Minibinder variants against a Verrucomicrobiota plasmid stabilization protein

The target was a plasmid stabilization protein from Verrucomicrobiota.

Target sequence: MKLVFQREALEEYRDAAAHIAESSAQNSQLFIQRVEAAIAYVLQHPDSNIRGRHGTLRRKVHRQSHWLVYRRLPSDPETIEIIAIAHERRGEEYWEARFRPMEPPATPLK

Starting minibinder, 84 residues: MVQIVSKENLEKAVKLLEEFGAKVTAKPFKDDNGEPYYFVSAEFTEKQFEAFMSSPETEKYLGRPSPIKLLDGRYLLLIRNVKN

Computed backbone of the complex, before any changes:
């Protein structure tokens, strides 16, 4: 299985790790390791997790307040698309805006 | 997915990332003992990443980078320094 991130999901992951690091570098490292473990599980068992809206699935990040939201990419089902690293206090639907056609970059490439 | 390097190698890696045209963002933080450390993100086009990975200096400071591929085709490295 191949892996890609939506940009918003990667930014969310980075920002969560950085936010946790403001109070504890150790807890930030644990968060990173546990998210990576959840991704590794999804790559090995892509259909075994909880089904959600829009053909998504989700897996709880172990001992964290986050869900890994993903799907098989419709254009290439051998690729897992990470849609969100969703904090449990957010609604399940906030990432629904992330289902849009692939677009060229909004700014010129340099 | 997050690479861990020495503080010295992080400083050299940032210069190298910028040399290859990556968009670099670095955020300083403090560890549990109050020692500073940094989260660095570097975003590349595919061509920039290929050139970066071909440089022998990349292996010297970053070893074998493990990038994250974005849906839009860009590559991103997440790097931080070790505490010690």
């Amino acid at each position: 299985m191949k892996l890609v991130f939506q940009r918003e999901a990667l930014e969310e992951y980075r920002d969560a790790a950085a936010h946790i690091a403001e109070s504890s570098a150790q807890n930030s490292q644990l968060f990173i390791q546990r998210v990576e473990a959840a991704i590794a599980y999804v790559l090995q068992h892509p259909d075994s997790n909880i089904r959600g809206r829009h053909g998504t699935l989700r897996r709880k990040v172990h001992r964290q307040s986050h869900w890994l939201v993903y799907r098989r990419l419709p254009s290439d089902p051998e690729t897992i698309e990470i849609i969100a690293i969703a904090h449990e206090r957010r609604g399940e639907e906030y990432w629904e805006a992330r289902f849009r056609p692939m677009e060229p970059p909004a700014t010129p490439l340099k | 997915m997050v690479q861990i390097v020495s503080k010295e190698n992080l400083e050299k890696a940032v210069k190298l990332l910028e040399e290859f045209g990556a968009k670099v963002t670095a955020k300083p933080f403090k560890d549990d003992n109050g020692e500073p450390y940094y989260f660095v993100s570097a975003e590349f086009t595919e061509k920039q990443f290929e050139a970066f990975m071909s440089s022998p200096e990349t292996e010297k400071y970053l070893g074998r980078p493990s990038p994250i591929k974005l849906l839009d085709g860009r590559y991103l490295l997440l790097i931080r320094n070790v505490k010690n």

All structures and effects on binding described here were computed, and none was measured in an experiment.

The first variant carried the binder replacement D32S, and computed binding stayed about level. D32, in a loop, had made a hydrogen bond to the backbone of target A25, whereas the shorter serine held no steady contact. Binder Y37 meanwhile settled against target A21. The loop bond therefore seemed either dispensable or offset by the new packing. The starting design remained the incumbent, the best design so far and the basis for the next variant.

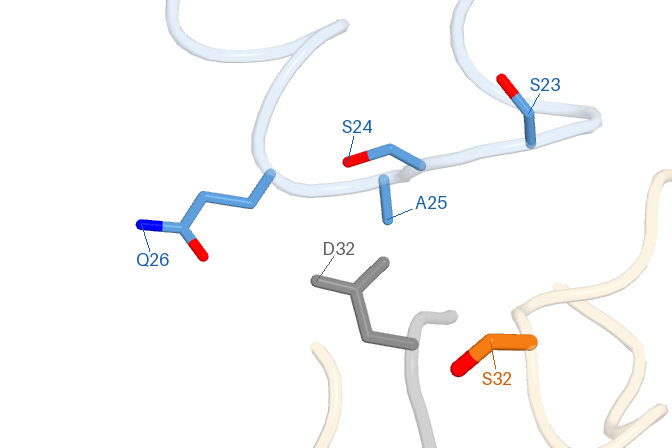
Binder replacement D32S, with the old side chain in gray, the new one in orange and target S23, S24, A25 and Q26 in blue. Each close-up shows one of several predicted models, with close polar atoms joined by dashes; the discussion ignores those that don't recur across predictions.

With V2P and F29L together, computed binding went down sharply. V2, in the binder's N-terminal loop, had rested against target I32 and hydrogen-bonded through its backbone to target E36. F29, on strand 2, had covered target A18 and A21. The variant could not be placed reliably on the target, so its contacts were unknown. Proline lacks a backbone amide hydrogen and restricts the chain, which may have disrupted the bond to E36, but V2P was not tested alone.

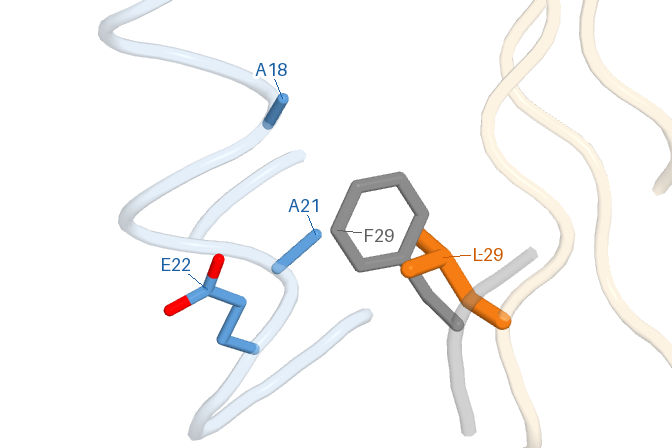
F29L near target A18, A21 and E22, with the variant overlaid on the incumbent's pose.

Y37H and E43L, both on binder strand 3, sent computed binding far down. Y37 had only grazed target A21, while E43 had formed a salt bridge with target R7. No trustworthy arrangement of the complex emerged for the variant. Leucine cannot pair with the charge of an arginine, so loss of the bridge was a plausible cause, although a contribution from the histidine could not be excluded.

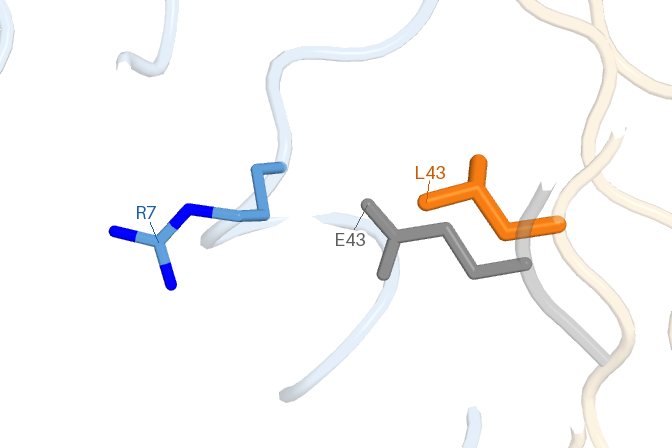
E43L beside target R7.

Another variant changed the same positions with Y37W and E43K, and computed binding dropped steeply. The model gave no dependable placement from which to read new contacts. Tryptophan added bulk where tyrosine had just reached target A21, and lysine put a positive charge where glutamate had paired with target R7. Both variants that removed this acid fared badly, which suggested that R7 needed it, though both also altered binder position 37.

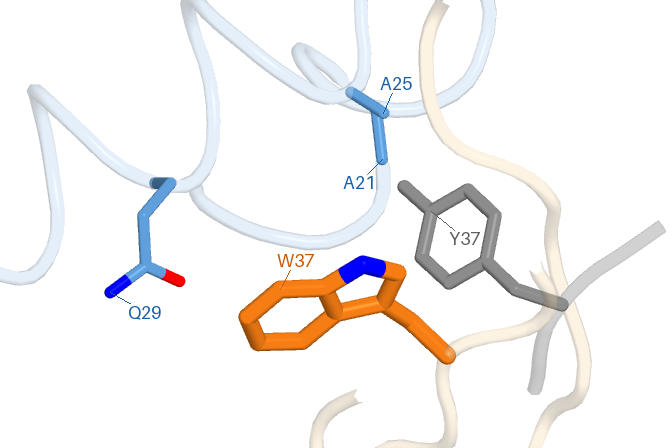
Y37W near target A21, A25 and Q29, with the variant superimposed on the incumbent's pose.

When I4S was combined with F29L, computed binding went up. On binder strand 1, I4 had made only glancing contact with target Q29, and serine made none that lasted. At position 29, the phenylalanine's contacts with target A18 and A21 gave way to leucine contacts with A21 and E22. Binder K27 now lay against target A18 and formed a salt bridge with target E22, perhaps because the smaller leucine left it room.

Neither replacement could be credited alone, but the result made proline the likelier cause of the earlier drop with V2P and F29L. The variant became the incumbent, carrying I4S and F29L forward.

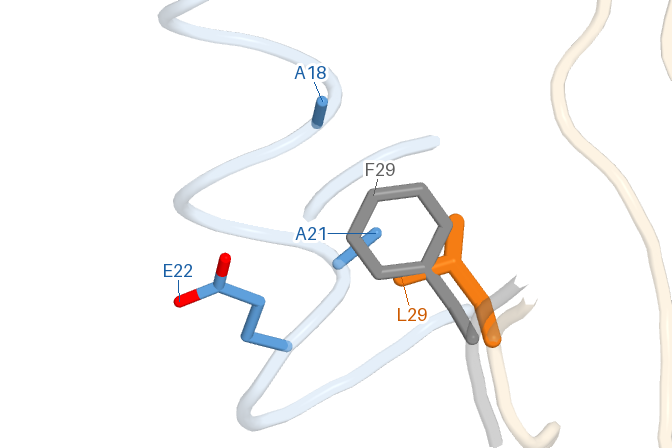
F29L alongside target A18, A21 and E22.

K69R on binder strand 4 and L76Y on strand 5 together raised computed binding. Arginine kept the lysine's contact with target V4 and its backbone-to-backbone hydrogen bond with target F5. Tyrosine lay against target L10, as leucine had. The only added contact was between binder I68 and target Y13, so the contacts explained little of the gain and did not show which replacement mattered. Both were kept in the new incumbent.

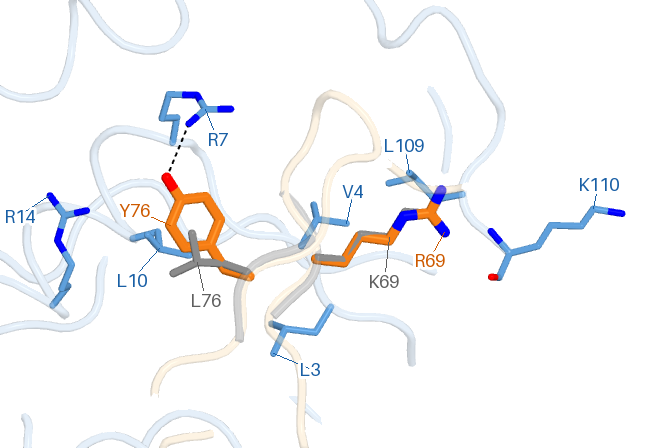
K69R and L76Y among target residues including L3, V4, R7, L10 and R14.

Pairing K27E with the reversion Y76L brought computed binding down by a wide margin. K27, on binder strand 2, had touched target A18 and bridged to target E22, whereas glutamate paired with target R14 instead. Position 76 still met target L10. Binder L29 lost target E22, binder L70 lost target F5, and binder F39 shifted from target A18 to A17 and I32. The new salt bridge apparently did not make up for these changes, although the reversion may have shared in the cost.

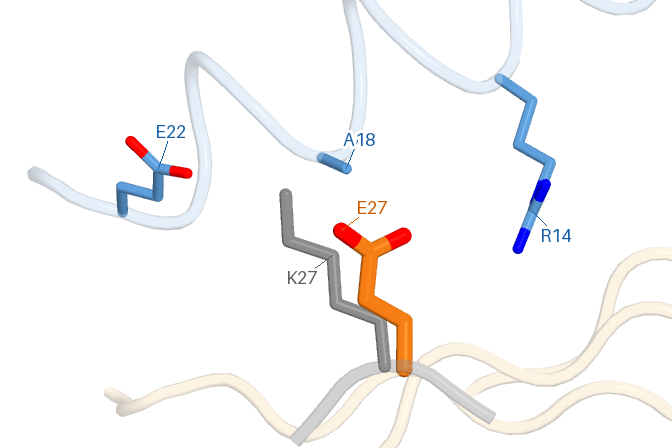
K27E with target R14, A18 and E22.

The variant with K27F and S41V showed a large fall in computed binding. Phenylalanine lay against target R14 and A18 but could not keep the salt bridge to target E22. Valine, on strand 3, made fuller contact with target R14 than serine had. Elsewhere, binder L29, I68 and L78 lost their respective contacts with target E22, Y13 and R14. Both variants lacking K27 pointed to the value of its pairing with E22, though neither isolated it.

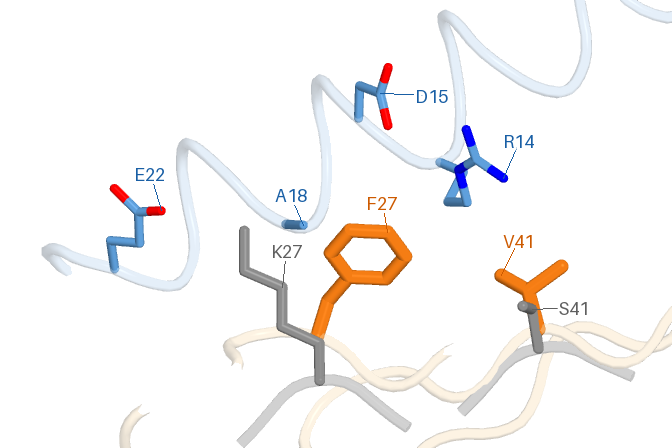
K27F and S41V near target R14, D15, A18 and E22.

F39H, a single replacement on binder strand 3, moved computed binding up. Phenylalanine had lain against target R14 and A18, while histidine sat against target A17. Binder D32 gained a hydrogen bond to the backbone of target Q26, and binder I68 lost contact with target Y13. A smaller, more polar ring may have fitted better beside this alanine-rich stretch of helix and let the nearby binder loop settle. Here the gain belonged to one replacement, and H39 joined the incumbent.

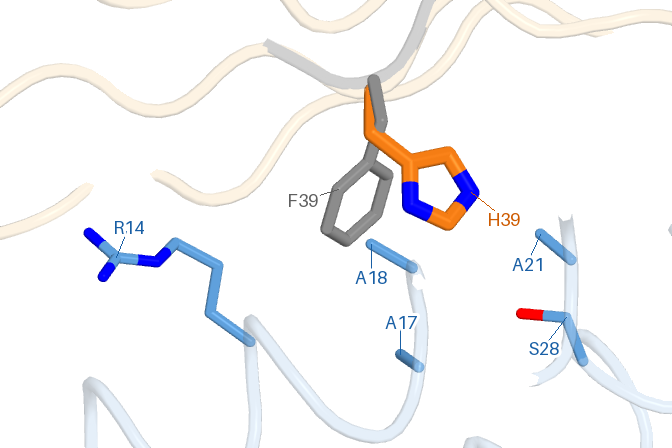
F39H amid target R14, A17, A18, A21 and S28.

E43D left computed binding essentially unchanged. Aspartate is one methylene shorter than glutamate, yet it still formed the salt bridge with target R7. Set beside the leucine and lysine variants, this suggested that charge mattered more than reach at binder position 43, possibly because the flexible arginine could adjust. The incumbent kept E43.

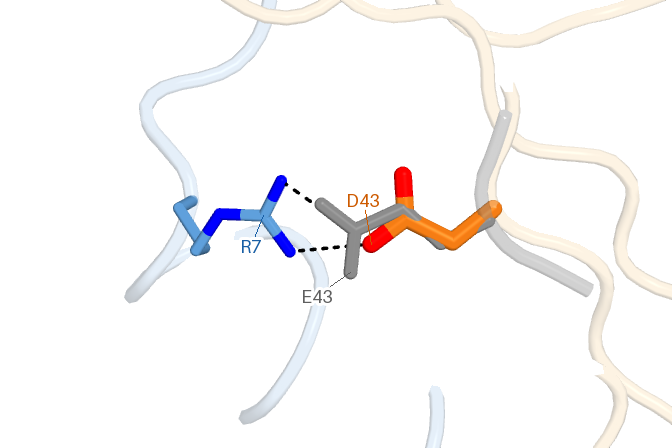
E43D next to target R7.

Combining V2A with E43D made no appreciable difference to computed binding. Alanine gave up the valine's contacts with target Y13 and I32 but kept the backbone hydrogen bond to target E36, and aspartate again paired with target R7. Binder M1 lost target F5 and Y13, binder R80 no longer packed against target Q29, and binder L71 gained target Q6. Side-chain packing at the N-terminus thus appeared to count for little. Neither replacement was retained.

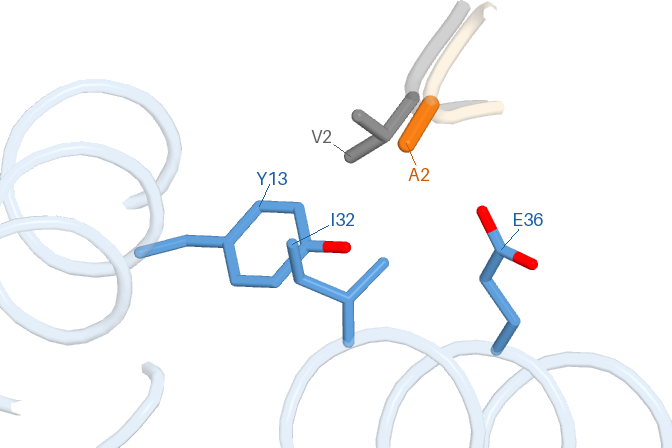
V2A with target Y13, I32 and E36.

After Y76M, computed binding held roughly steady. In the incumbent, Y76 lay against target L10 and by now also made a hydrogen bond to target R7. Methionine preserved only the L10 contact. That hydrogen bond and the aromatic ring both seemed optional when another sizeable side chain covered the leucine. Tyrosine stayed in the incumbent.

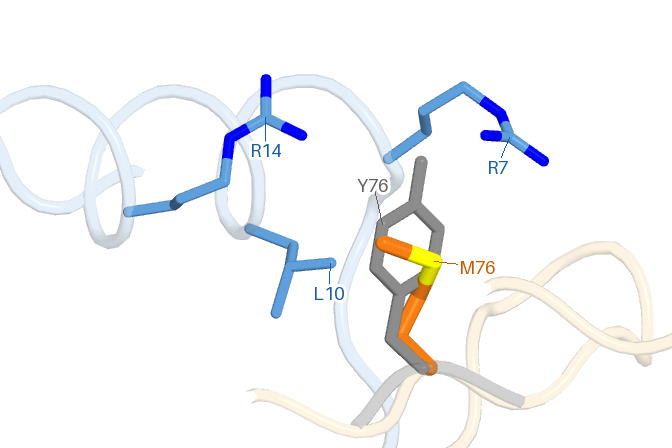
Y76M near target R7, L10 and R14.

M1Q moved computed binding neither clearly up nor clearly down. The binder's first residue had nestled against target F5, Y13, E36 and I39, and glutamine kept only the contact with E36. Giving up so much nonpolar packing might have been expected to cost something, and the contacts did not explain why it was tolerated. One possibility was that a mobile chain end contributed less than its modelled position implied. The incumbent was unchanged.

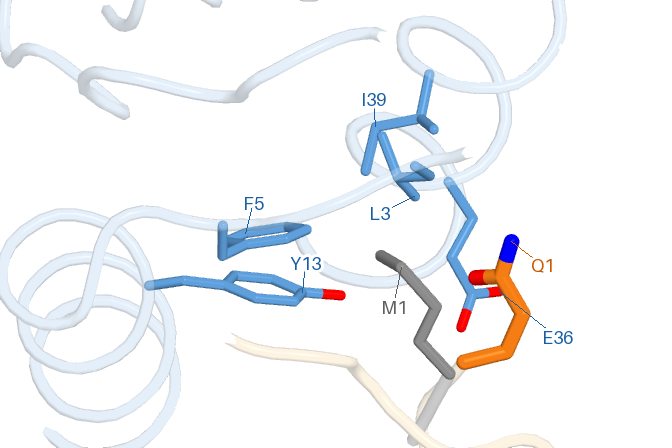
M1Q among target L3, F5, Y13, E36 and I39.

With L29V and L71Y, computed binding went down a long way. The shorter, branched valine lost the leucine's hold on target A21 and E22, and the salt bridge between binder K27 and target E22 disappeared too. Tyrosine, in the binder loop after strand 4, kept the backbone bond to target F5 and the contact with target L73, and also reached target M102. The visible losses clustered around strand 2, which made valine the more likely cause without clearing tyrosine.

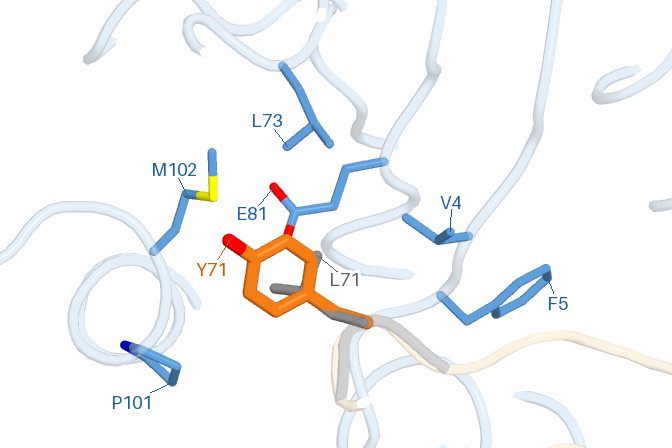
L71Y with target residues including V4, F5, L73 and M102.

L70I and L78E together lowered computed binding. On binder strand 4, isoleucine kept target R7 and L10 but lost F5. On strand 5, L78 had spanned target L10, Y13 and R14, whereas glutamate merely brushed R14 and formed no salt bridge. Binder K27 lost target A18 and its bridge to E22, and binder V2 lost target Y13. New contacts from binder D32 to target S24, and from binder L71 to target Q6 and M102, did not compensate. A charge probably suited the largely nonpolar patch under position 78 poorly, though the two replacements were not separated.

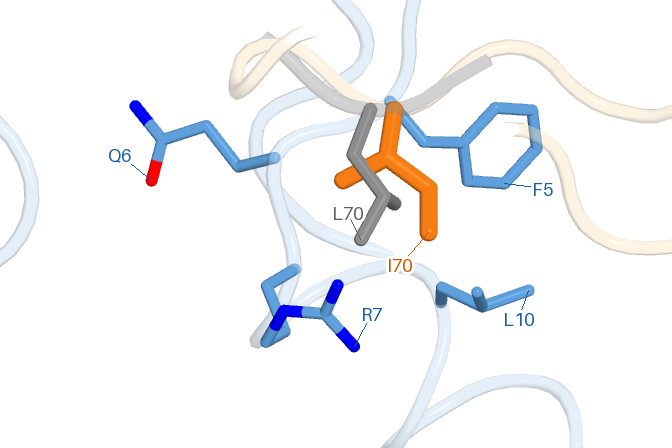
L70I beside target F5, Q6, R7 and L10.

The charge reversal D72K took computed binding down. D72, in a binder loop, had formed a salt bridge with target R7, and lysine found no stable partner. Its neighbour L71 also lost both the backbone hydrogen bond to target F5 and the contact with target L73. Repulsion from R7 may have displaced the loop and loosened the adjoining strand pairing. The incumbent kept D72.

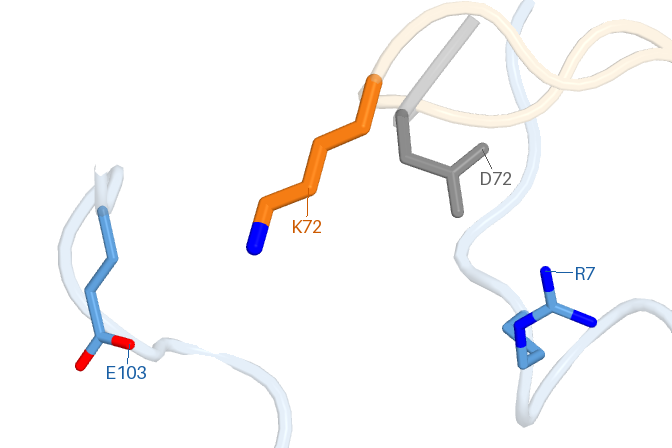
D72K near target R7 and E103.

The best design overall was the incumbent established by F39H, which carried I4S, F29L, F39H, K69R and L76Y. Its computed binding was far above that of the starting design, and its interface was predicted with confidence.

Final sequence: MVQSVSKENLEKAVKLLEEFGAKVTAKPLKDDNGEPYYHVSAEFTEKQFEAFMSSPETEKYLGRPSPIRLLDGRYYLLIRNVKN

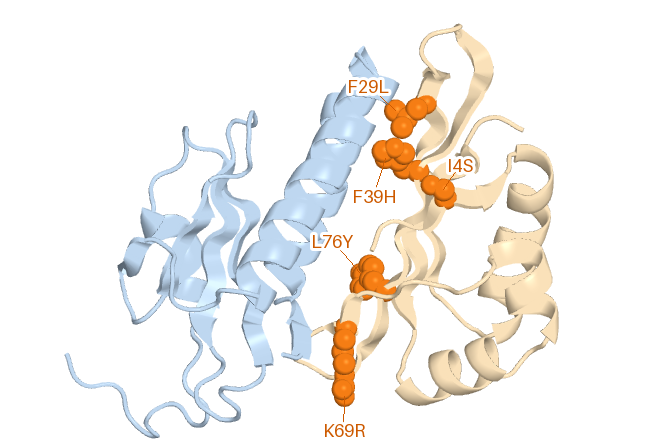
The whole final complex, with the target in pale blue, the binder in pale orange and the side chains that differ from the start as orange spheres.

Taken together, the predictions favored a binder that paired with the target's N-terminal strand and laid its sheet across the following helix. The backbones of binder R69 and L71 bonded to target F5, while binder I68, L70, Y76 and L78 covered the nonpolar surface of target F5, L10 and Y13. Methionine served about as well as tyrosine at position 76. Around target R7, the predictions favored acids at binder positions 72 and 43. The evidence was direct for D72 and came from paired replacements for position 43, where either glutamate or aspartate sufficed.

Farther along the helix, the favored arrangement was binder K27 paired with target E22, leucine at binder position 29 against target A21 and E22, and histidine in preference to phenylalanine at binder position 39, facing target A17. The side chains at binder positions 1, 2 and 32 tolerated glutamine, alanine and serine, respectively. The predictions argued against lysine at position 72. With less certainty, since each came with a second replacement, they also disfavored proline at position 2, loss of the lysine at 27, valine at 29, loss of the acid at 43 and glutamate at 78.